Substitutions in a minibinder directed at TssJ

The target is the type VI secretion system lipoprotein TssJ from Chromatiaceae.

Target sequence: MPVSARRRQILTGLIALPAVLAAACGKKPEVRPAPPPDKPPPKLSVEIRADGNANRGPSGKGLPVVVRVYTLKSAGVFNTSDFYSLFDKDAAVLGADLIARDEMTLAPGQSLPLERGLNAGAGYLGVVAAFRDIDHSLWREALRLNPGVDNRVLIEVGASKVSIRHQ

Starting sequence of the 79-residue minibinder: QEESEDYRRVKRKVRELIAELKREVKEARERGESDAAIDALAAKYFIKKQKLLSENKPKLSDEEKRRIRAIMDRVFLLR

Backbone model:
Amino acid sequence: MPVSARRRQILTGLIALPAVLAAACGKKPEVRPAPPPDKPPPKLSVEIRADGNANRGPSGKGLPVVVRVYTLKSAGVFNTSDFYSLFDKDAAVLGADLIARDEMTLAPGQSLPLERGLNAGAGYLGVVAAFRDIDHSLWREALRLNPGVDNRVLIEVGASKVSIRHQ
Amino acid sequence: QEESEDYRRVKRKVRELIAELKREVKEARERGESDAAIDALAAKYFIKKQKLLSENKPKLSDEEKRRIRAIMDRVFLLR
Repeated sequence: MPVSARRRQILTGLIALPAVLAAACGKKPEVRPAPPPDKPPPKLSVEIRADGNANRGPSGKGLPVVVRVYTLKSAGVFNTSDFYSLFDKDAAVLGADLIARDEMTLAPGQSLPLERGLNAGAGYLGVVAAFRDIDHSLWREALRLNPGVDNRVLIEVGASKVSIRHQ
Repeated sequence: QEESEDYRRVKRKVRELIAELKREVKEARERGESDAAIDALAAKYFIKKQKLLSENKPKLSDEEKRRIRAIMDRVFLLR
């Protein structure tokens, strides 16, 4: 939209005088930005990266690992749930907190992308890695998301610990 | 070392899972499935074994659980 009508009314003659200048050479300063088109929803971009020794077996070599990424309204239930209850019955356990669920399997040293629109009400990401030895692993972590903006997130799967952080 | 009856039962079940996985891997390879598909099969069987250990947790010692994990790890993913 053009600037104020007052300036256009008075300056119609002046604008005509620099028609080329007003369009091409003038300051482009305080032209109020056009209203943006309908905004696309914010994006969630996750890189899931398995270390070379991810899910380390007794030989010291990495093993394949199942990873689940949960998009959640709230992380309280996720952070306090037992691994087997969560892994076997995630929808029932998470209930209304669960917005989206993604599952992938990574080989040691593999990276996979996960991209989606950021759901309304998405407050957290929760990651679970199904390590061979759950009892001696840090198999989950949650990360608070920034609402209304793009989020770039890194998940790293180590020998016995999974971590999640903003990039 | 003397093995408990519960340990022997769980060990037998894990060996059955291993036999099933070997069959599925063989069939998947014959179909020309990718290494990633083979890895996904293996990961599914790790979860099945972990569930067995969880269901038998009160009946198995920590050492017995470690031995069960080692059986699966050694046969599957190091070949």

All structures and binding outcomes described here are computational predictions rather than measurements.

1. The substitutions K44→H, in the binder's second helix, and R69→L, in its third, together appear to improve predicted binding to the target. The starting design cannot be placed on TssJ with confidence, so there are no earlier contacts to compare. In the variant, H44 rests against the target's strand residue V66 and hydrogen-bonds to its E103, while L69 lies against the target's loop residues R132 and D133. Histidine offers both a flat face and polar nitrogens, which plausibly suits a site where hydrophobic and acidic residues meet. Neither change can be credited alone. The variant becomes the template, the best design so far, on which the next step builds.

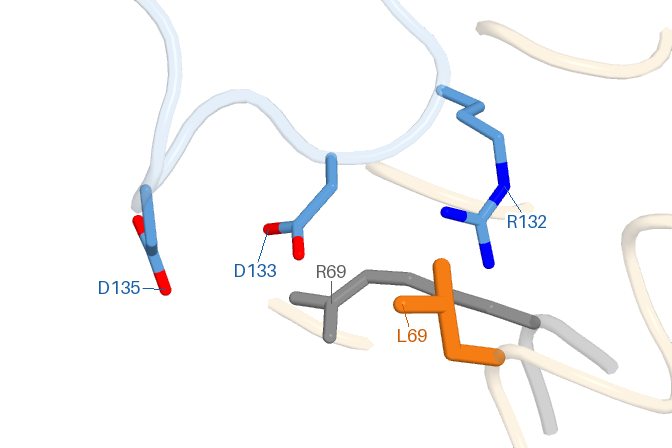
R69→L near target residues R132, D133 and D135, with the old side chain in gray, the new one in orange and the target's residues in blue. These views use one predicted model apiece and draw its polar contacts as dashes; some don't hold up in repeat predictions, and the text doesn't count them.

2. With I47→V in helix 2 and F76→Y in helix 3 in place, predicted binding rises. I47 touches the target's V66, F87 and A130, whereas the shorter valine keeps only F87. Y76 covers the target's L63 and P64 just as phenylalanine does, and elsewhere the binder's Q50 loses contact with target I134. The contacts therefore do not explain the gain, which belongs to the pair. Both substitutions enter the template.

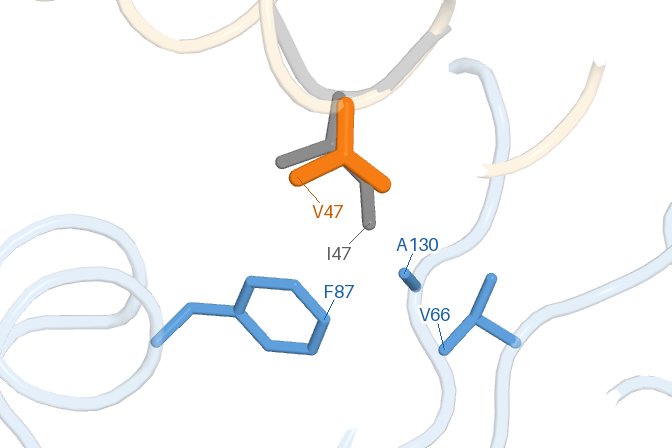
I47→V, shown with target residues V66, F87 and A130.

3. In silico, A40→I in helix 2 combined with L69→H in helix 3 should lower affinity for the target. A40 sits against the target's T105, but the larger isoleucine only grazes T105 and E103. H69 retains leucine's contact with target D133 and gives up R132, as does the binder's F46. Isoleucine cannot hydrogen-bond to its polar neighbours, and histidine may fit the loop less well than leucine, though either change could be responsible. The template is kept.

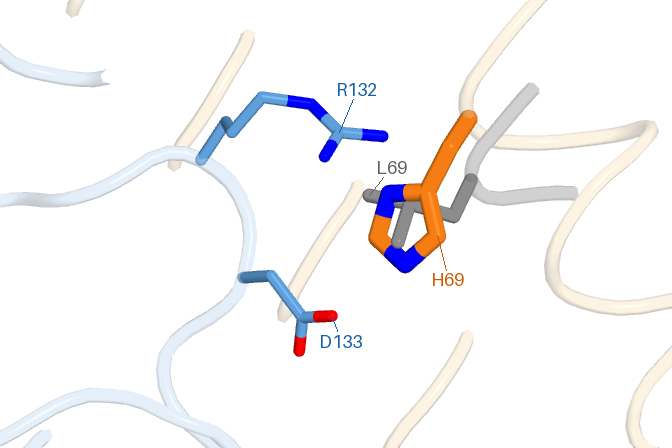
L69→H, shown with target residues R132 and D133.

4. The variant carrying K57→F in helix 2 and D73→Y in helix 3 has sharply decreased predicted affinity. In the template, K57 forms a salt bridge with the target's D135, while D73 forms another with the target's R132 and lies against its P58. With both charges replaced by aromatic rings, the binder no longer adopts a reliable pose. A reasonable inference is that charge pairing with this loop helps to locate the binder, although the added bulk may also matter and the two positions are not separated. Both substitutions are discarded.

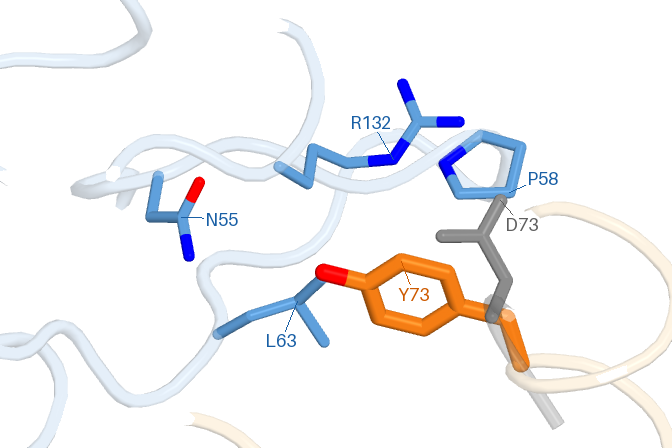
D73→Y, with the variant laid onto the earlier design's pose beside target residues N55, P58, L63 and R132.

5. In the model, L69→Y renders the binder less sticky toward the target. Leucine at this helix 3 position touches both R132 and D133 of the target. Tyrosine contacts and hydrogen-bonds to D133 but leaves R132, much as histidine does in step 3. A rigid ring may be poorly shaped to engage both loop residues, and the new hydrogen bond evidently does not compensate. L69 stays in the template.

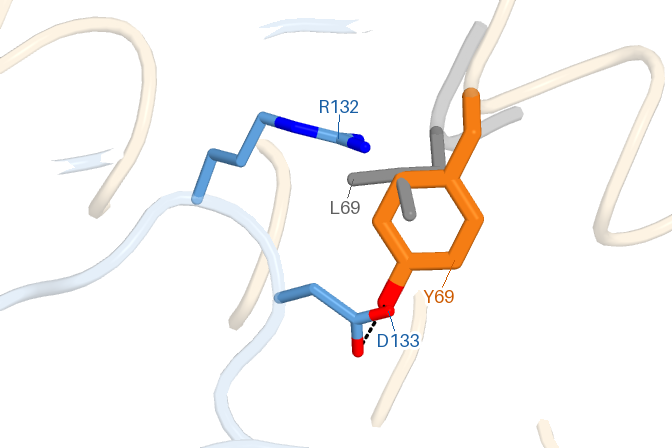
L69→Y, shown with target residues R132 and D133.

6. Following Y76→H, the binder–target complex shows impaired predicted binding. Tyrosine reaches from helix 3 across the target's L63 and P64, whereas histidine meets only L63. The binder's F46 also loses its contact with target R132. The smaller, more polar ring probably covers this hydrophobic stretch of loop less effectively, and the template retains Y76.

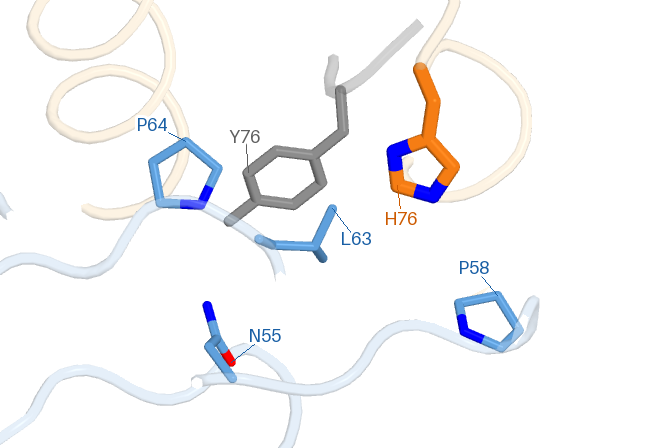
Y76→H, shown with target residues N55, P58, L63 and P64.

7. Y76→W appears to have essentially no effect on predicted binding. Like tyrosine, tryptophan lies over both L63 and P64 of the target, although the binder's L69 slips away from target D133. Together with step 6, this suggests that the position needs a sufficiently large, hydrophobic ring, and that size beyond tyrosine brings no further benefit. The template is unchanged.

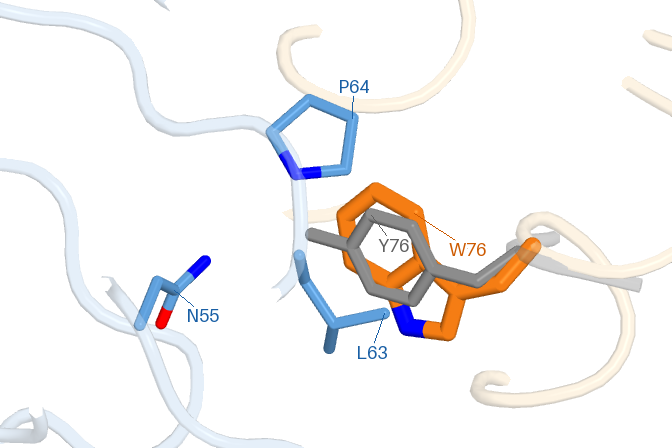
Y76→W, shown with target residues N55, L63 and P64.

8. With F46→S in place, computed binding stays level. Phenylalanine extends from helix 2 to lie against the target's R132, which the small serine scarcely reaches. An aromatic ring beside an arginine can be a favorable pairing, but this one seems dispensable, so its loss is unlikely to explain steps 3 and 6. Serine offers no advantage either, and F46 remains.

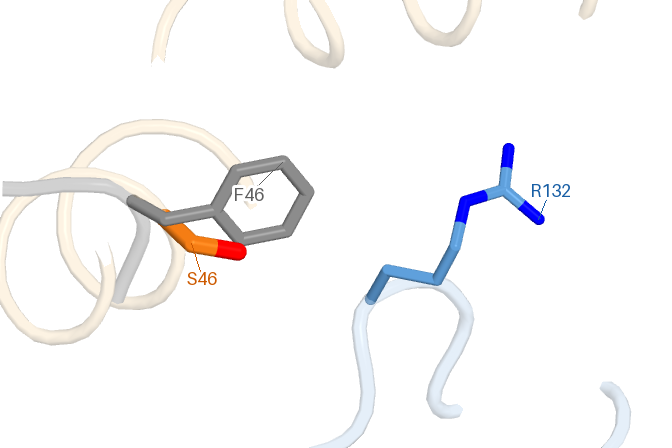
F46→S, shown with target residue R132.

9. In silico, A43→Y should lower affinity for the target. Alanine at this helix 2 position only brushes the target's P64, V66 and T105. Tyrosine makes fuller contact, with target V66 and F87, but the binder's A40 loses its hold on T105. The ring may be too large for the space, gaining its own contacts at the expense of the neighbouring turn of helix. It is not carried forward.

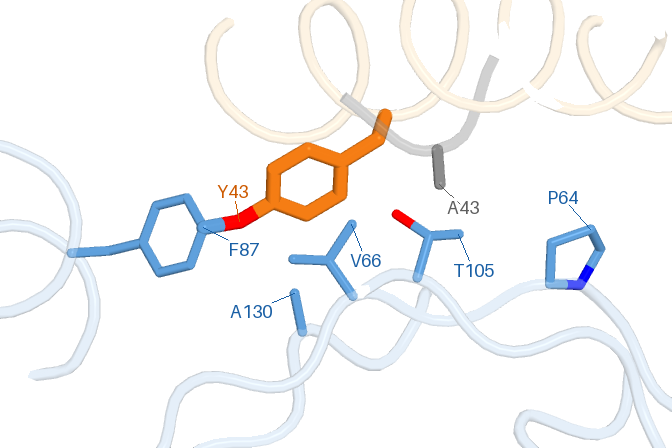
A43→Y, shown with target residues P64, V66, F87, T105 and A130.

10. The S54→H variant's predicted affinity for the target increases. Both serine and histidine at this helix 2 position touch Y84, which belongs to a helix of the target. The partner is unchanged, so the contacts alone do not account for the improvement. One possibility is that an imidazole ring offers the tyrosine a broader surface than serine can. H54 joins the template.

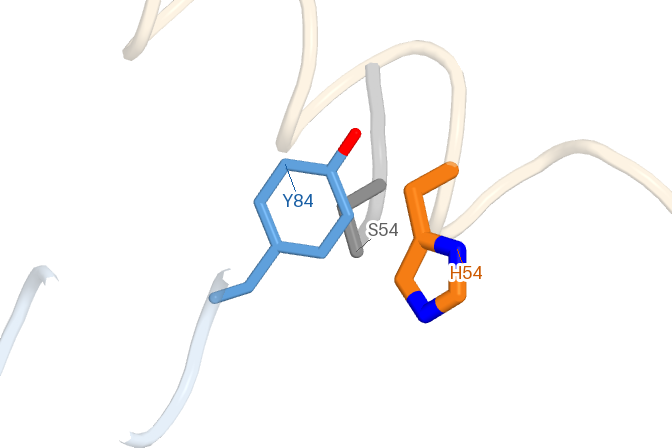
S54→H, shown with target residue Y84.

11. Together, H44→R and F46→W, both in helix 2, are predicted to render the binder no more or less sticky toward the target. H44 lies against the target's V66 and F87 and hydrogen-bonds to E103, while arginine keeps only a marginal contact with E103 despite its complementary charge. W46 preserves the contact with target R132 and adds a hydrogen bond to its backbone. Elsewhere, the binder's Q50 gains a hydrogen bond to target Y84, but its Q50 and L69 no longer rest on R132, and its D73 leaves target P58. Gains and losses may cancel, or these contacts may matter little. Neither substitution is adopted.

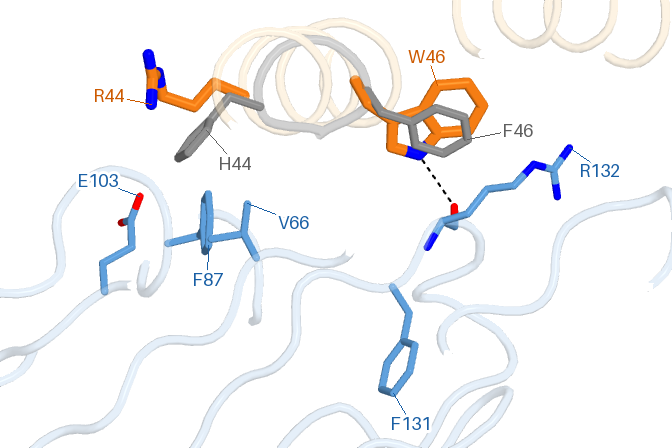
H44→R and F46→W, shown with target residues V66, F87, E103, F131 and R132.

12. Following A43→V, the complex shows improved predicted binding. Where alanine barely reaches the target's P64 and V66, valine settles against V66. The binder's D73 also gains packing against target R132, while its H44 leaves V66 and its Q50 loses both packing and a backbone hydrogen bond with R132. Read alongside step 9, the result suggests a small hydrophobic space that alanine underfills and tyrosine overfills. V43 is taken into the template.

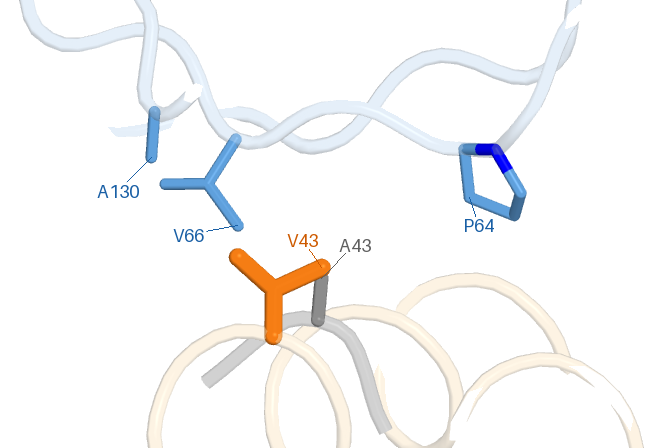
A43→V, shown with target residues P64, V66 and A130.

13. F46→N appears to leave predicted binding about the same. Asparagine exchanges the ring's contact with the target's R132 for a hydrogen bond to that residue's backbone. The binder's Q50 gains hydrogen bonds to the backbone of target F131, R132 and I134, while its K51 loses packing against target D88. New hydrogen bonds need not yield a net gain, perhaps because they replace bonds to water. Position 46 again seems permissive, and the template keeps phenylalanine.

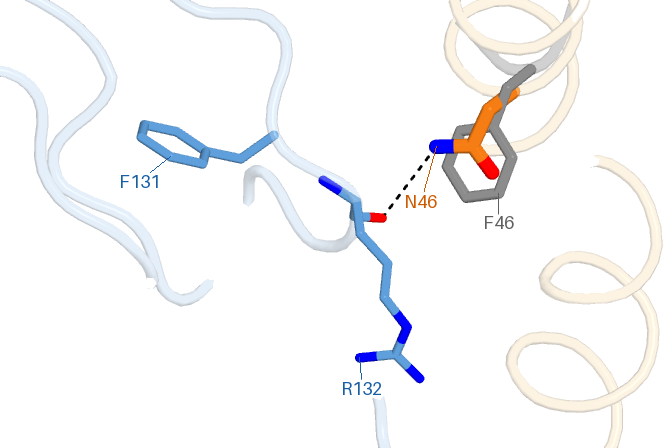
F46→N, shown with target residues F131 and R132.

14. With A40→N in helix 2 and L69→R in helix 3 in place, predicted binding rises. Alanine simply rests on the target's T105, whereas asparagine hydrogen-bonds to both T105 and E103, a polar match unavailable to the isoleucine of step 3. Leucine at this stage touches only target R132. Arginine, the starting residue at this position, hydrogen-bonds to the R132 backbone and forms a salt bridge with target D133, though it also brings two positive charges close together. In addition, the binder's V43 reaches target P64 and its Q50 bonds to the backbone of target F131 and I134, while its K51 loses packing against D88. The benefit cannot be divided between the substitutions, and both are carried forward.

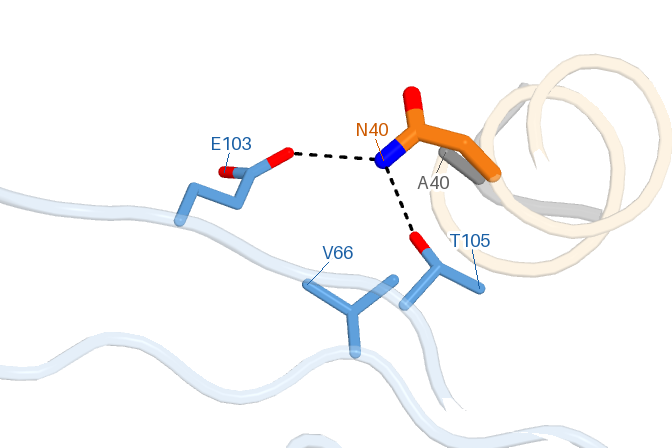
A40→N, shown with target residues V66, E103 and T105.

15. In silico, V14→Q should raise affinity for the target. This position lies in the binder's first helix, and neither valine nor glutamine makes a lasting contact with TssJ. The only change noted at the interface is the loss of the salt bridge between binder R69 and target D133, so the contacts do not explain the gain. Glutamine favors helices more than valine does, and an indirect effect on the binder's fold is possible. The substitution is retained.

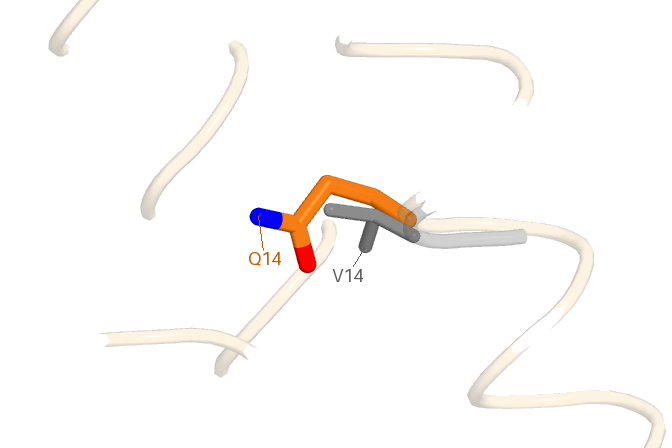
V14→Q, with no target residue close enough to be drawn.

The design from step 15 is the best overall. It is predicted to bind far better than the starting design, and its interface is modelled with confidence. It carries V14→Q, A40→N, A43→V, K44→H, I47→V, S54→H and F76→Y, with position 69 restored to arginine.

Final sequence: QEESEDYRRVKRKQRELIAELKREVKEARERGESDAAIDNLAVHYFVKKQKLLHENKPKLSDEEKRRIRAIMDRVYLLR

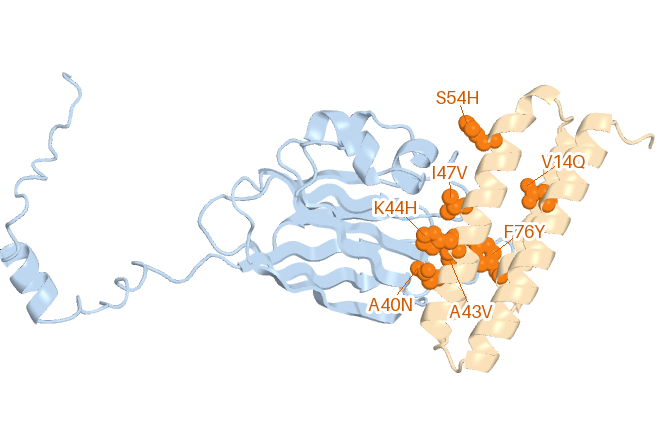
The whole final complex, with the target in pale blue, the binder in pale orange and the side chains that differ from the start as orange spheres.

For this target, the predictions favor a binder whose second helix presents compact hydrophobic residues flanked by polar ones. The binder's V43 meets target P64 and V66, and its V47 meets F83 and F87. Toward one end, binder N40 and H44 hydrogen-bond to target E103, with N40 also bonding to T105. Toward the other, binder Q50 bonds to the backbone of target F131, R132 and I134, and a histidine at 54 is preferred to serine against target Y84. Complementary charges accompany these contacts, pairing binder K51 with target D88, K57 with D135 and D73 with R132. On the third helix, the models favor tyrosine or tryptophan at 76 beside target L63, and accommodate a non-aromatic side chain, leucine or arginine, at 69 beside R132 and D133. Position 46 tolerates varied chemistry, and glutamine is preferred to valine at 14, away from the interface. The predictions disfavor tyrosine at 43 or 69, histidine at 76, isoleucine at 40 combined with histidine at 69 and, most strongly, the joint replacement of the charges at 57 and 73 with aromatic rings.